# A nanobody against ribosomal protein eL31

A tryptophan on a helix, with its broad indole ring, is the most distinctive residue of the site reviewed here. It belongs to the large ribosomal subunit protein eL31 of Thermococcus gammatolerans, and the binder is a nanobody (VHH) of 117 residues.

Target sequence: MPIEPGQEVIFVVPIRKIKKRVPRWKRAPRAAKFVREWIARHAKAEEVKLEPAVNEKLWERGAEKPPNKLRVKVVVEVVDGKRVAKVSLA

Starting nanobody: QLQLVESGGGLVQAGGSLRLSCTASGSIRHAGWFRQGPGKEREFVAVIPWSGGGTYYVDSVKGRFTISRDNAKNTLYLQMNSLKSEDTAVYYCAAEDAEARPRRMYWGKGTRVTVSS

Backbone model:
């Protein structure tokens, strides 16, 4: 069932998947890109807005140690005819 | 309790250059720059391991920005060339303390960069 505008949905983003292909010191920045792309696909969103706390969580333990997974709350809004996913920590 | 102090922000014309500095109070494992533009999320810009070797940049700044370090001064730099209006943001220095347990990132207060068209 597609996310209705205004509906809150919980996702668990499997960040661990990037670790085999990314040098350790690049992992947090690549994790942030992965989260954005993953949410866009699974929420059918044209734009993804990560709240600051999400990025801070990905970097909390430095560049090499993003979490293996991230539980997020996603709300999709329609802005100027586009589906925009607003993402916060769950 | 790693403390980070940024400087070097200001107003600059599009196409111009600025150099940001960040002085740290302790030992660093990795350090980097982030930025937050008006109405935007905080985004990664660049990272450098303190031991040297490589650098990594977000695609939008490759070829224009250079991250570097001076271990003797315990200082991180960001040389920003060919600036564009979309580079307007508060720029934050961030670093992983080499000795902190558990591992964690520390953040500076930020320095504002405004690129006028």
């Amino acid at each position: 069932m597609p996310i209705e505008p205004g509906q809150e949905v919980i996702f668990v983003v499997p960040i661990r998947k990037i670790k085999k292909r990314v040098p350790r010191w690049k992992r947090a920045p690549r994790a942030a890109k992965f989260v954005r792309e993953w949410i866009a696909r699974h929420a059918k969103a044209e734009e993804v807005k990560l709240e600051p706390a999400v990025n801070e969580k990905l970097w909390e333990r430095g560049a090499e140690k993003p979490p293996n997974k991230l539980r997020v709350k996603v709300v999709v809004e329609v802005v100027d005819g586009k589906r925009v996913a607003k993402v916060s920590l769950a | 309790q790693l403390q980070l102090v940024e400087s070097g922000g200001g107003l600059v014309q599009a196409g111009g250059s600025l150099r940001l500095s960040c002085t740290a109070s302790g030992s660093i494992r990795h350090a980097g720059w982030f930025r937050q533009g008006p109405g935007k999320e905080r985004e990664f810009v660049a990272v450098i391991p303190w031991s040297g070797g490589g650098t990594y940049y977000v695609d939008s700044v490759k070829g224009r920005f250079t991250i570097s370090r001076d271990n003797a001064k315990n200082t991180l730099y960001l040389q920003m060339n060919s600036l564009k209006s979309e580079d307007t943001a508060v720029y934050y220095c961030a670093a992983e303390d080499a000795e902190a347990r558990p591992r964690r990132m520390y953040w500076g207060k930020g320095t504002r960069v405004t690129v006028s068209s």

That tryptophan is Trp25, and the target's helices also present Lys26, Pro29, Arg30, Trp59 and Glu60, followed by a loop that includes Arg61 to Glu64. Nanobody residues are numbered sequentially, not by an antibody scheme, and its three variable loops are CDR1, CDR2 and CDR3.

Every structure and every effect on binding described here is a computed prediction, not a measurement. Each step makes one or more replacements in the reference, the best nanobody up to that point, and is judged against it.

## The variable loops

Step 1 combines Gly54Trp in CDR2 with Glu96Trp and Arg104Gln in CDR3, and the variant does as poorly in silico as the starting design. The replacements add two large aromatic rings and remove two charges. Neither nanobody can be placed reliably on the target, so there are no contacts to compare, and the start remains the reference.

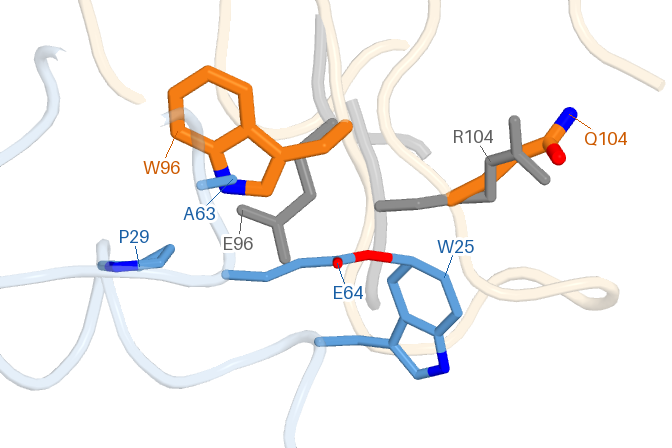
Glu96Trp and Arg104Gln are shown with the old binder laid onto the new pose, old side chains in gray, new ones in orange, and target Trp25, Pro29, Ala63 and Glu64 in blue. Only one of the repeated predictions is pictured each time, with dashes for its possible hydrogen bonds; the text counts only contacts that most of the models share.

Step 2 touches each loop with His30Lys, Thr55Phe and Glu96Thr, and comes out level with the poor reference. A more positive charge and a new aromatic ring in CDR2 leave the binding mode just as uncertain, and nothing is kept.

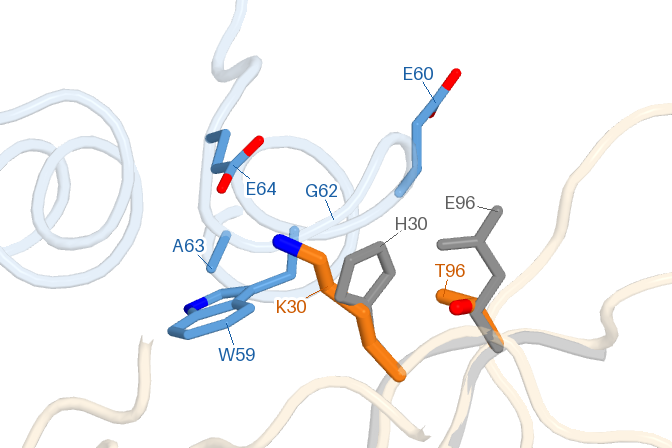
His30Lys and Glu96Thr appear with target Trp59, Glu60, Gly62, Ala63 and Glu64, the old binder overlaid on the new pose.

In step 3, His30Met in CDR1 and Met105Gln in CDR3 make no difference in silico. One position becomes more hydrophobic and the other more polar, but the nanobody still has no dependable position on the target. Both are dropped.

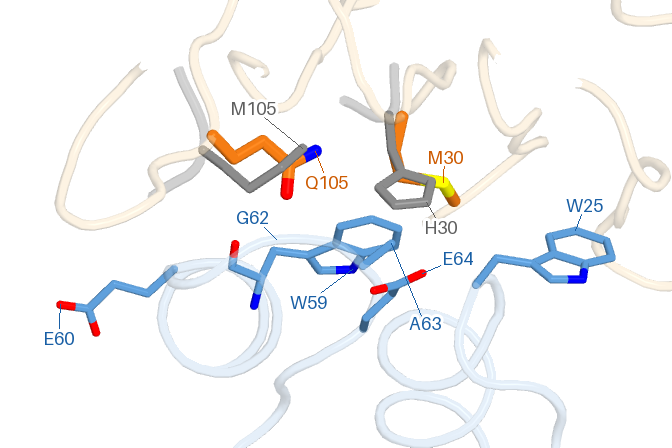
Met105Gln and His30Met are drawn with target Trp25, Trp59, Glu60 and Gly62 to Glu64.

Step 4 brings Gly54Tyr, Tyr56Trp and Arg104Lys, and fares as poorly as the reference. Extra aromatic surface around CDR2, with a conservative exchange of positive residues in CDR3, yields no credible complex. The starting design stays in place.

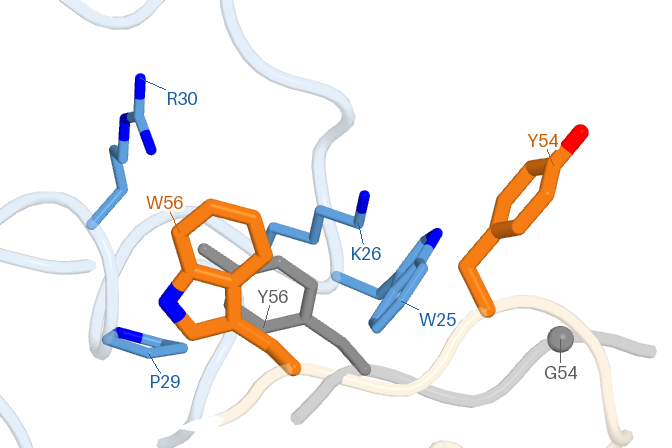
Tyr56Trp and Gly54Tyr are shown with target Trp25, Lys26, Pro29 and Arg30.

Step 5 pairs Ser51Asn in CDR2 with Glu99Leu in CDR3, and outperforms the reference in silico by a wide margin. The nanobody now takes a defined position, yet neither Asn51 nor Leu99 keeps a consistent contact with the target, so their contacts do not explain the gain. An effect on loop shape is plausible, since asparagine readily adopts turn conformations, but this step cannot separate the two replacements. Both enter the reference.

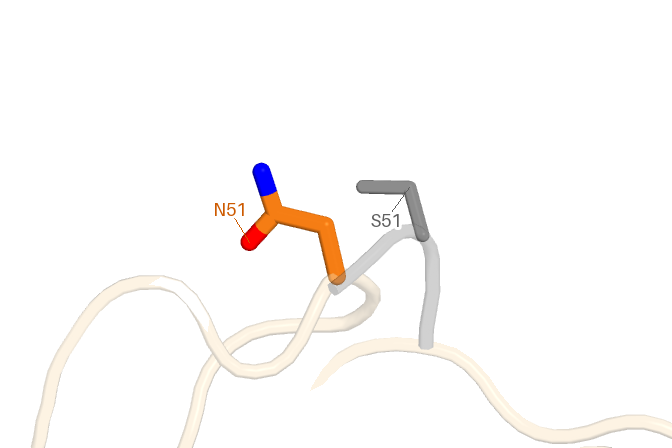
Ser51Asn is shown with no target residue near enough to draw.

## Around target Trp25 and the Arg61 to Glu64 loop

Step 6 makes the single replacement Thr55Glu at the end of CDR2, which underperforms heavily in silico. Threonine and glutamate alike only graze target Trp25. New contacts appear elsewhere: binder Arg42 forms a salt bridge with target Glu56, binder Val47 meets target Trp59, and the backbones of binder Met105 and target Glu60 share a hydrogen bond. Such scattered changes suggest that the whole nanobody shifts, and they show that added contacts need not mean a better design. Thr55 stays.

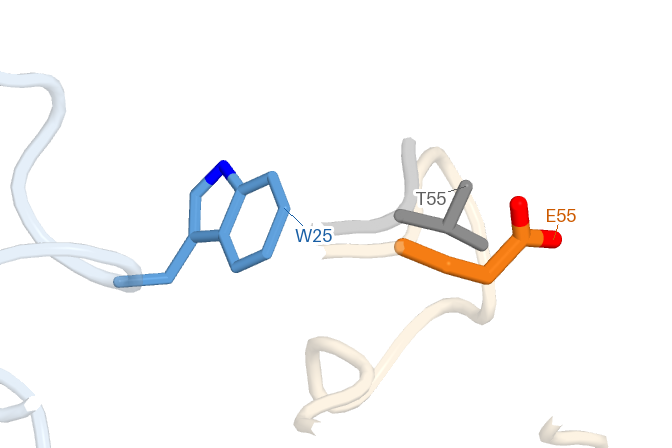
Thr55Glu is shown beside target Trp25.

Arg29Tyr in CDR1, step 7, performs about the same as the reference. Arg29 forms a salt bridge with target Glu64, which the tyrosine hardly reaches. Binder Arg103 also comes to rest against target Lys65, bringing like charges together. The salt bridge appears dispensable here, but the tyrosine offers no advantage and is not kept.

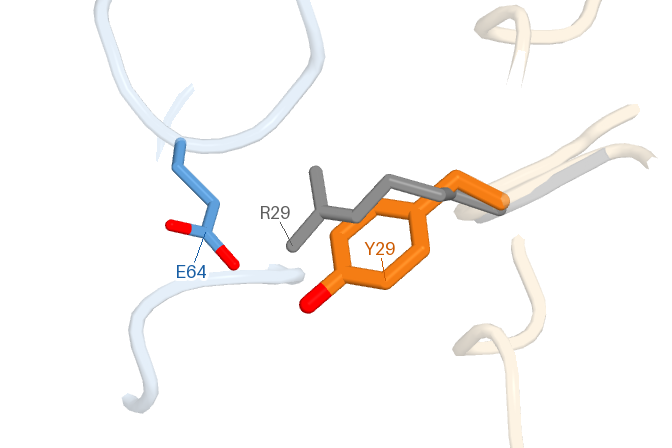
Arg29Tyr is shown beside target Glu64.

With Pro49Ile, Thr55Phe and Arg103Trp, step 8 underperforms the reference in silico by a large margin. In the reference, binder Pro49 lies against target Trp25, Thr55 skims the same ring, and Arg103 in CDR3 brushes target Glu60, Arg61 and Gly62. With bulkier hydrophobic residues at all three positions, the complex is no longer reliably predicted. Crowding or the loss of proline's rigidity in CDR2 could be responsible, though no single replacement can be blamed. All are discarded.

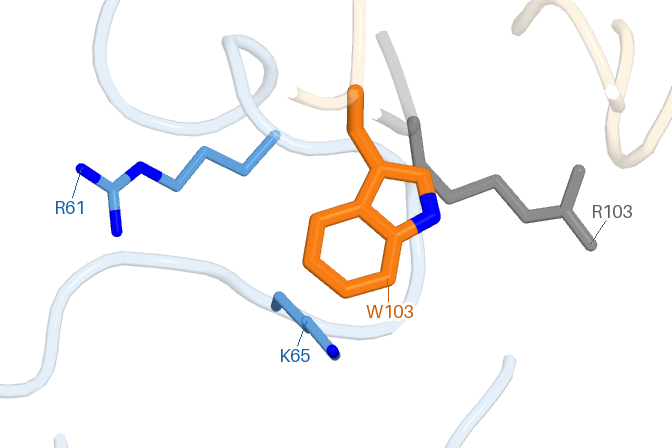
Arg103Trp is drawn with target Arg61 and Lys65.

Step 9, His30Asn with Arg103Asp, roughly matches the reference in silico. Binder His30 nestles against target Trp25, Ala63 and Glu64 and hydrogen bonds to Glu64, whereas the smaller asparagine keeps only the hydrogen bond. Binder Asp103 turns a glancing contact into close packing and a salt bridge with target Arg61, as suits the reversed charge. Elsewhere, binder Asp59 pairs with target Lys33, while binder Glu96 approaches the like charge of target Glu64. Gains and losses may cancel, and the reference is unchanged.

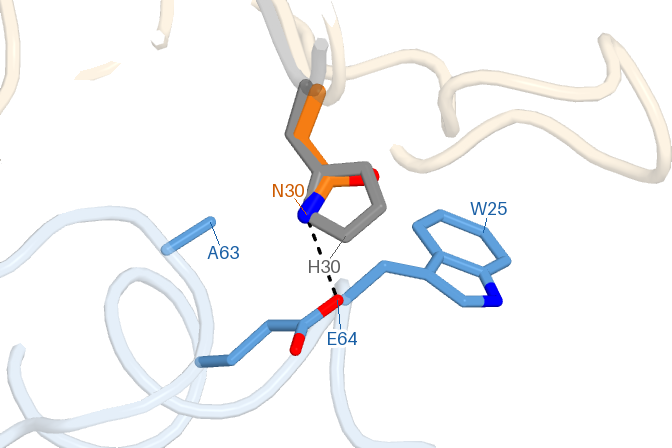
His30Asn is drawn with target Trp25, Ala63 and Glu64.

Step 10 is Ile28Leu in CDR1, and it slightly outperforms the reference in silico. Neither isomer holds a lasting contact with the target, so the small gain has no direct explanation at the interface. Leu28 is carried forward alongside Asn51 and Leu99.

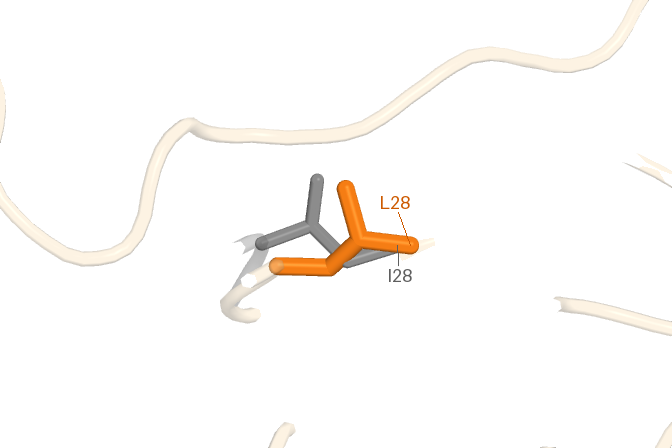
Ile28Leu is shown without target residues, none being close enough to draw.

In step 11, Arg29Tyr and Arg104Lys leave performance essentially unchanged. The tyrosine again gives up the salt bridge to target Glu64 for a faint contact. Binder Lys104, like the arginine before it, stays at the fringe of target Glu60, Arg61 and Gly62. Both positions seem tolerant of these residues, and neither replacement is adopted.

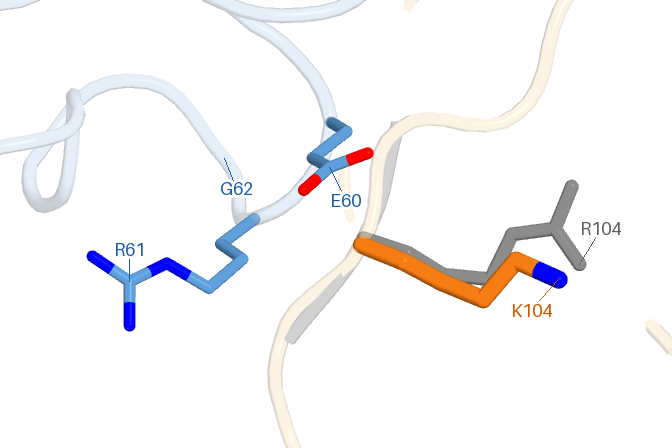
Arg104Lys is drawn with target Glu60, Arg61 and Gly62.

## The surface spanning target Trp25, Pro29 and Trp59

Step 12 makes Thr55Trp alone, and the variant strongly underperforms in silico. Thr55 has only marginal contact with target Trp25, yet with tryptophan there the nanobody loses its defined placement. Since glutamate is also costly at this position, neither charge nor aromaticity alone accounts for both results. A small, beta-branched threonine may instead support the local backbone next to binder Tyr56, and it is retained.

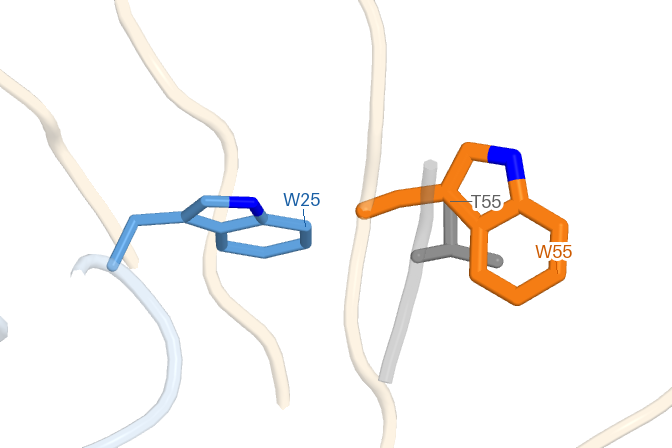
Thr55Trp is shown beside target Trp25.

Glu96Met and Met105Tyr, at the two ends of CDR3, make up step 13, which underperforms the reference severely in silico. Binder Glu96 rests on target Gly62 and hydrogen bonds to the backbone of Ala63, while binder Met105 covers target Trp59 and Gly62. The variant has no trustworthy pose. Glycine leaves the target's backbone open to close approach, and methionine cannot reproduce a carboxylate's hydrogen bond there. A rigid tyrosine may also fit less readily than a flexible methionine. Either could explain the loss, and neither is kept.

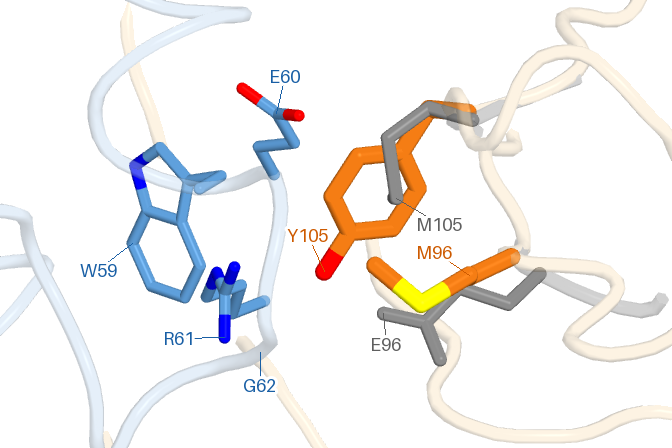
Glu96Met and Met105Tyr appear with target Trp59, Glu60, Arg61 and Gly62, the old binder overlaid on the new pose.

Step 14 introduces His30Tyr and Tyr56Trp, and greatly underperforms in silico. In the reference, binder His30 links target Trp25 to Ala63 and Glu64, and binder Tyr56 lies across target Trp25, Lys26, Pro29 and Arg30. Once both rings are enlarged, the prediction no longer settles on a binding mode. One or both sites may already be snugly filled, and the original residues stay.

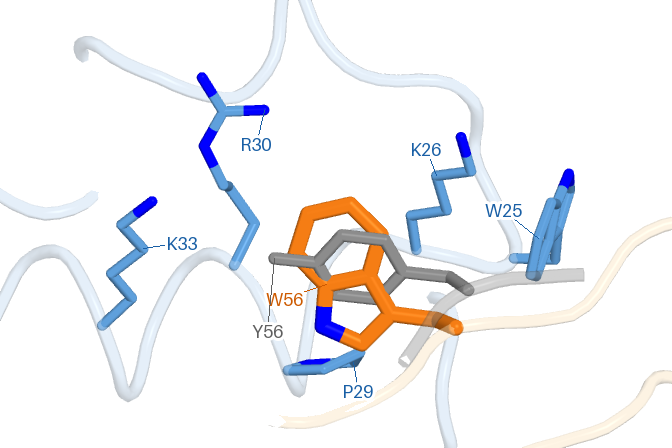
Tyr56Trp is drawn with target Trp25, Lys26, Pro29, Arg30 and Lys33.

Step 15 combines Leu28Ile, Val47Leu and Leu99Glu, and plainly outperforms the reference in silico. Binder positions 28 and 99 return to their starting residues and have no stable target contact in either form. Val47, on the strand leading into CDR2, reaches only target Trp25, whereas the longer leucine also reaches Pro29 and Trp59. Better filling of this hydrophobic surface is the likeliest reason for the gain, although Val47Leu is not tested alone. All three replacements are carried forward, so Leu99 from step 5 is not required in this setting.

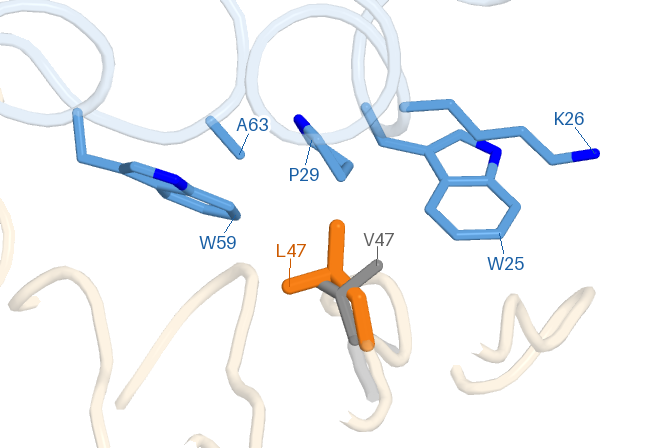
Val47Leu is drawn with target Trp25, Lys26, Pro29, Trp59 and Ala63.

His30Asn, Leu47Val and Pro49Asn together form step 16, which underperforms by a wide margin in silico. Binder Val47 loses the reach to target Pro29 and Trp59. Binder Asn30 still meets target Trp25 and Ala63 and hydrogen bonds to Glu64, but no longer packs against that glutamate, and binder Asn49 meets Trp25 as the proline does. The salt bridge from binder Arg29 to target Glu64 disappears. Meanwhile, binder Glu41 settles against target Leu50, and binder Arg42 gains a backbone hydrogen bond with target Asn55 and a salt bridge with Glu56. These outlying contacts apparently cannot make up for thinner packing at the centre, though the share of each replacement is unknown. None is kept.

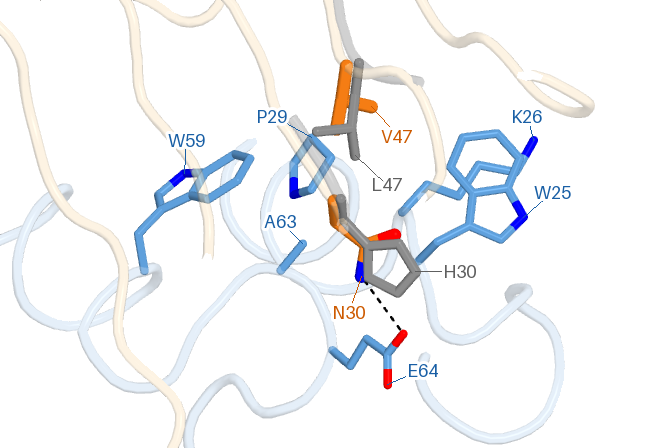
His30Asn and Leu47Val are drawn with target Trp25, Lys26, Pro29, Trp59, Ala63 and Glu64.

## The interface as a whole

The best design overall is the reference from step 15. It differs from the start only by Val47Leu and Ser51Asn, far outperforms it in silico, and has a confidently predicted interface.

Final nanobody: QLQLVESGGGLVQAGGSLRLSCTASGSIRHAGWFRQGPGKEREFVALIPWNGGGTYYVDSVKGRFTISRDNAKNTLYLQMNSLKSEDTAVYYCAAEDAEARPRRMYWGKGTRVTVSS

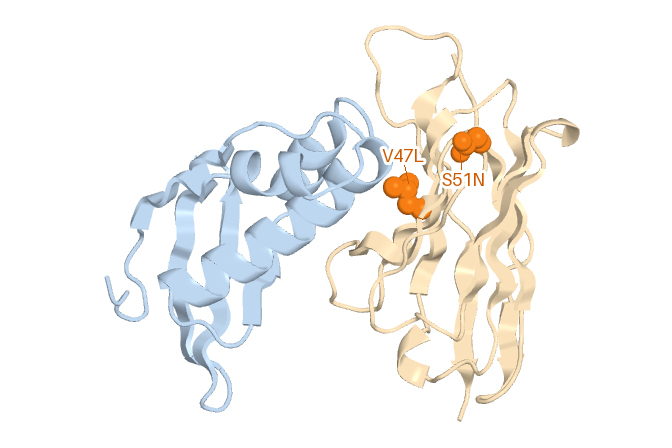
The whole final complex is shown with the target in pale blue, the binder in pale orange, and the side chains that differ from the start as orange spheres.

The predictions favor a binder that covers target Trp25, Pro29 and Trp59 with closely fitted hydrophobic side chains. Binder Leu47 spans all three, Phe44 meets Pro29 and Trp59, and Phe34 meets Trp59. Binder Pro49 and Tyr56 lie against Trp25, with the tyrosine extending along the helix to target Arg30, while flexible Met105 joins target Trp59 to Gly62. The two phenylalanines are never varied, so their role rests on modelled contacts alone.

Around this centre, the predictions favor polar partners. Binder His30 hydrogen bonds to target Glu64, and binder Glu96 to the backbone of target Ala63. Binder Glu41, also untested, pairs with target Arg36 and hydrogen bonds to the backbone of target Leu50. The salt bridge from binder Arg29 seems optional, and position 104 accepts lysine. Binder Asn51 is worth keeping despite its lack of contact, as the only replacement retained from the step that first gives a defined pose.

For predicted binding, it is best to keep threonine at binder position 55 and to avoid glutamate or a large aromatic there. The predictions also disfavor the combinations that enlarge the rings at 30 and 56, exchange Glu96 and Met105 together, or replace Pro49, including the one that shortens Leu47. What they favor is an aliphatic side chain long enough to reach both target tryptophans, with the residues around it left at their present size.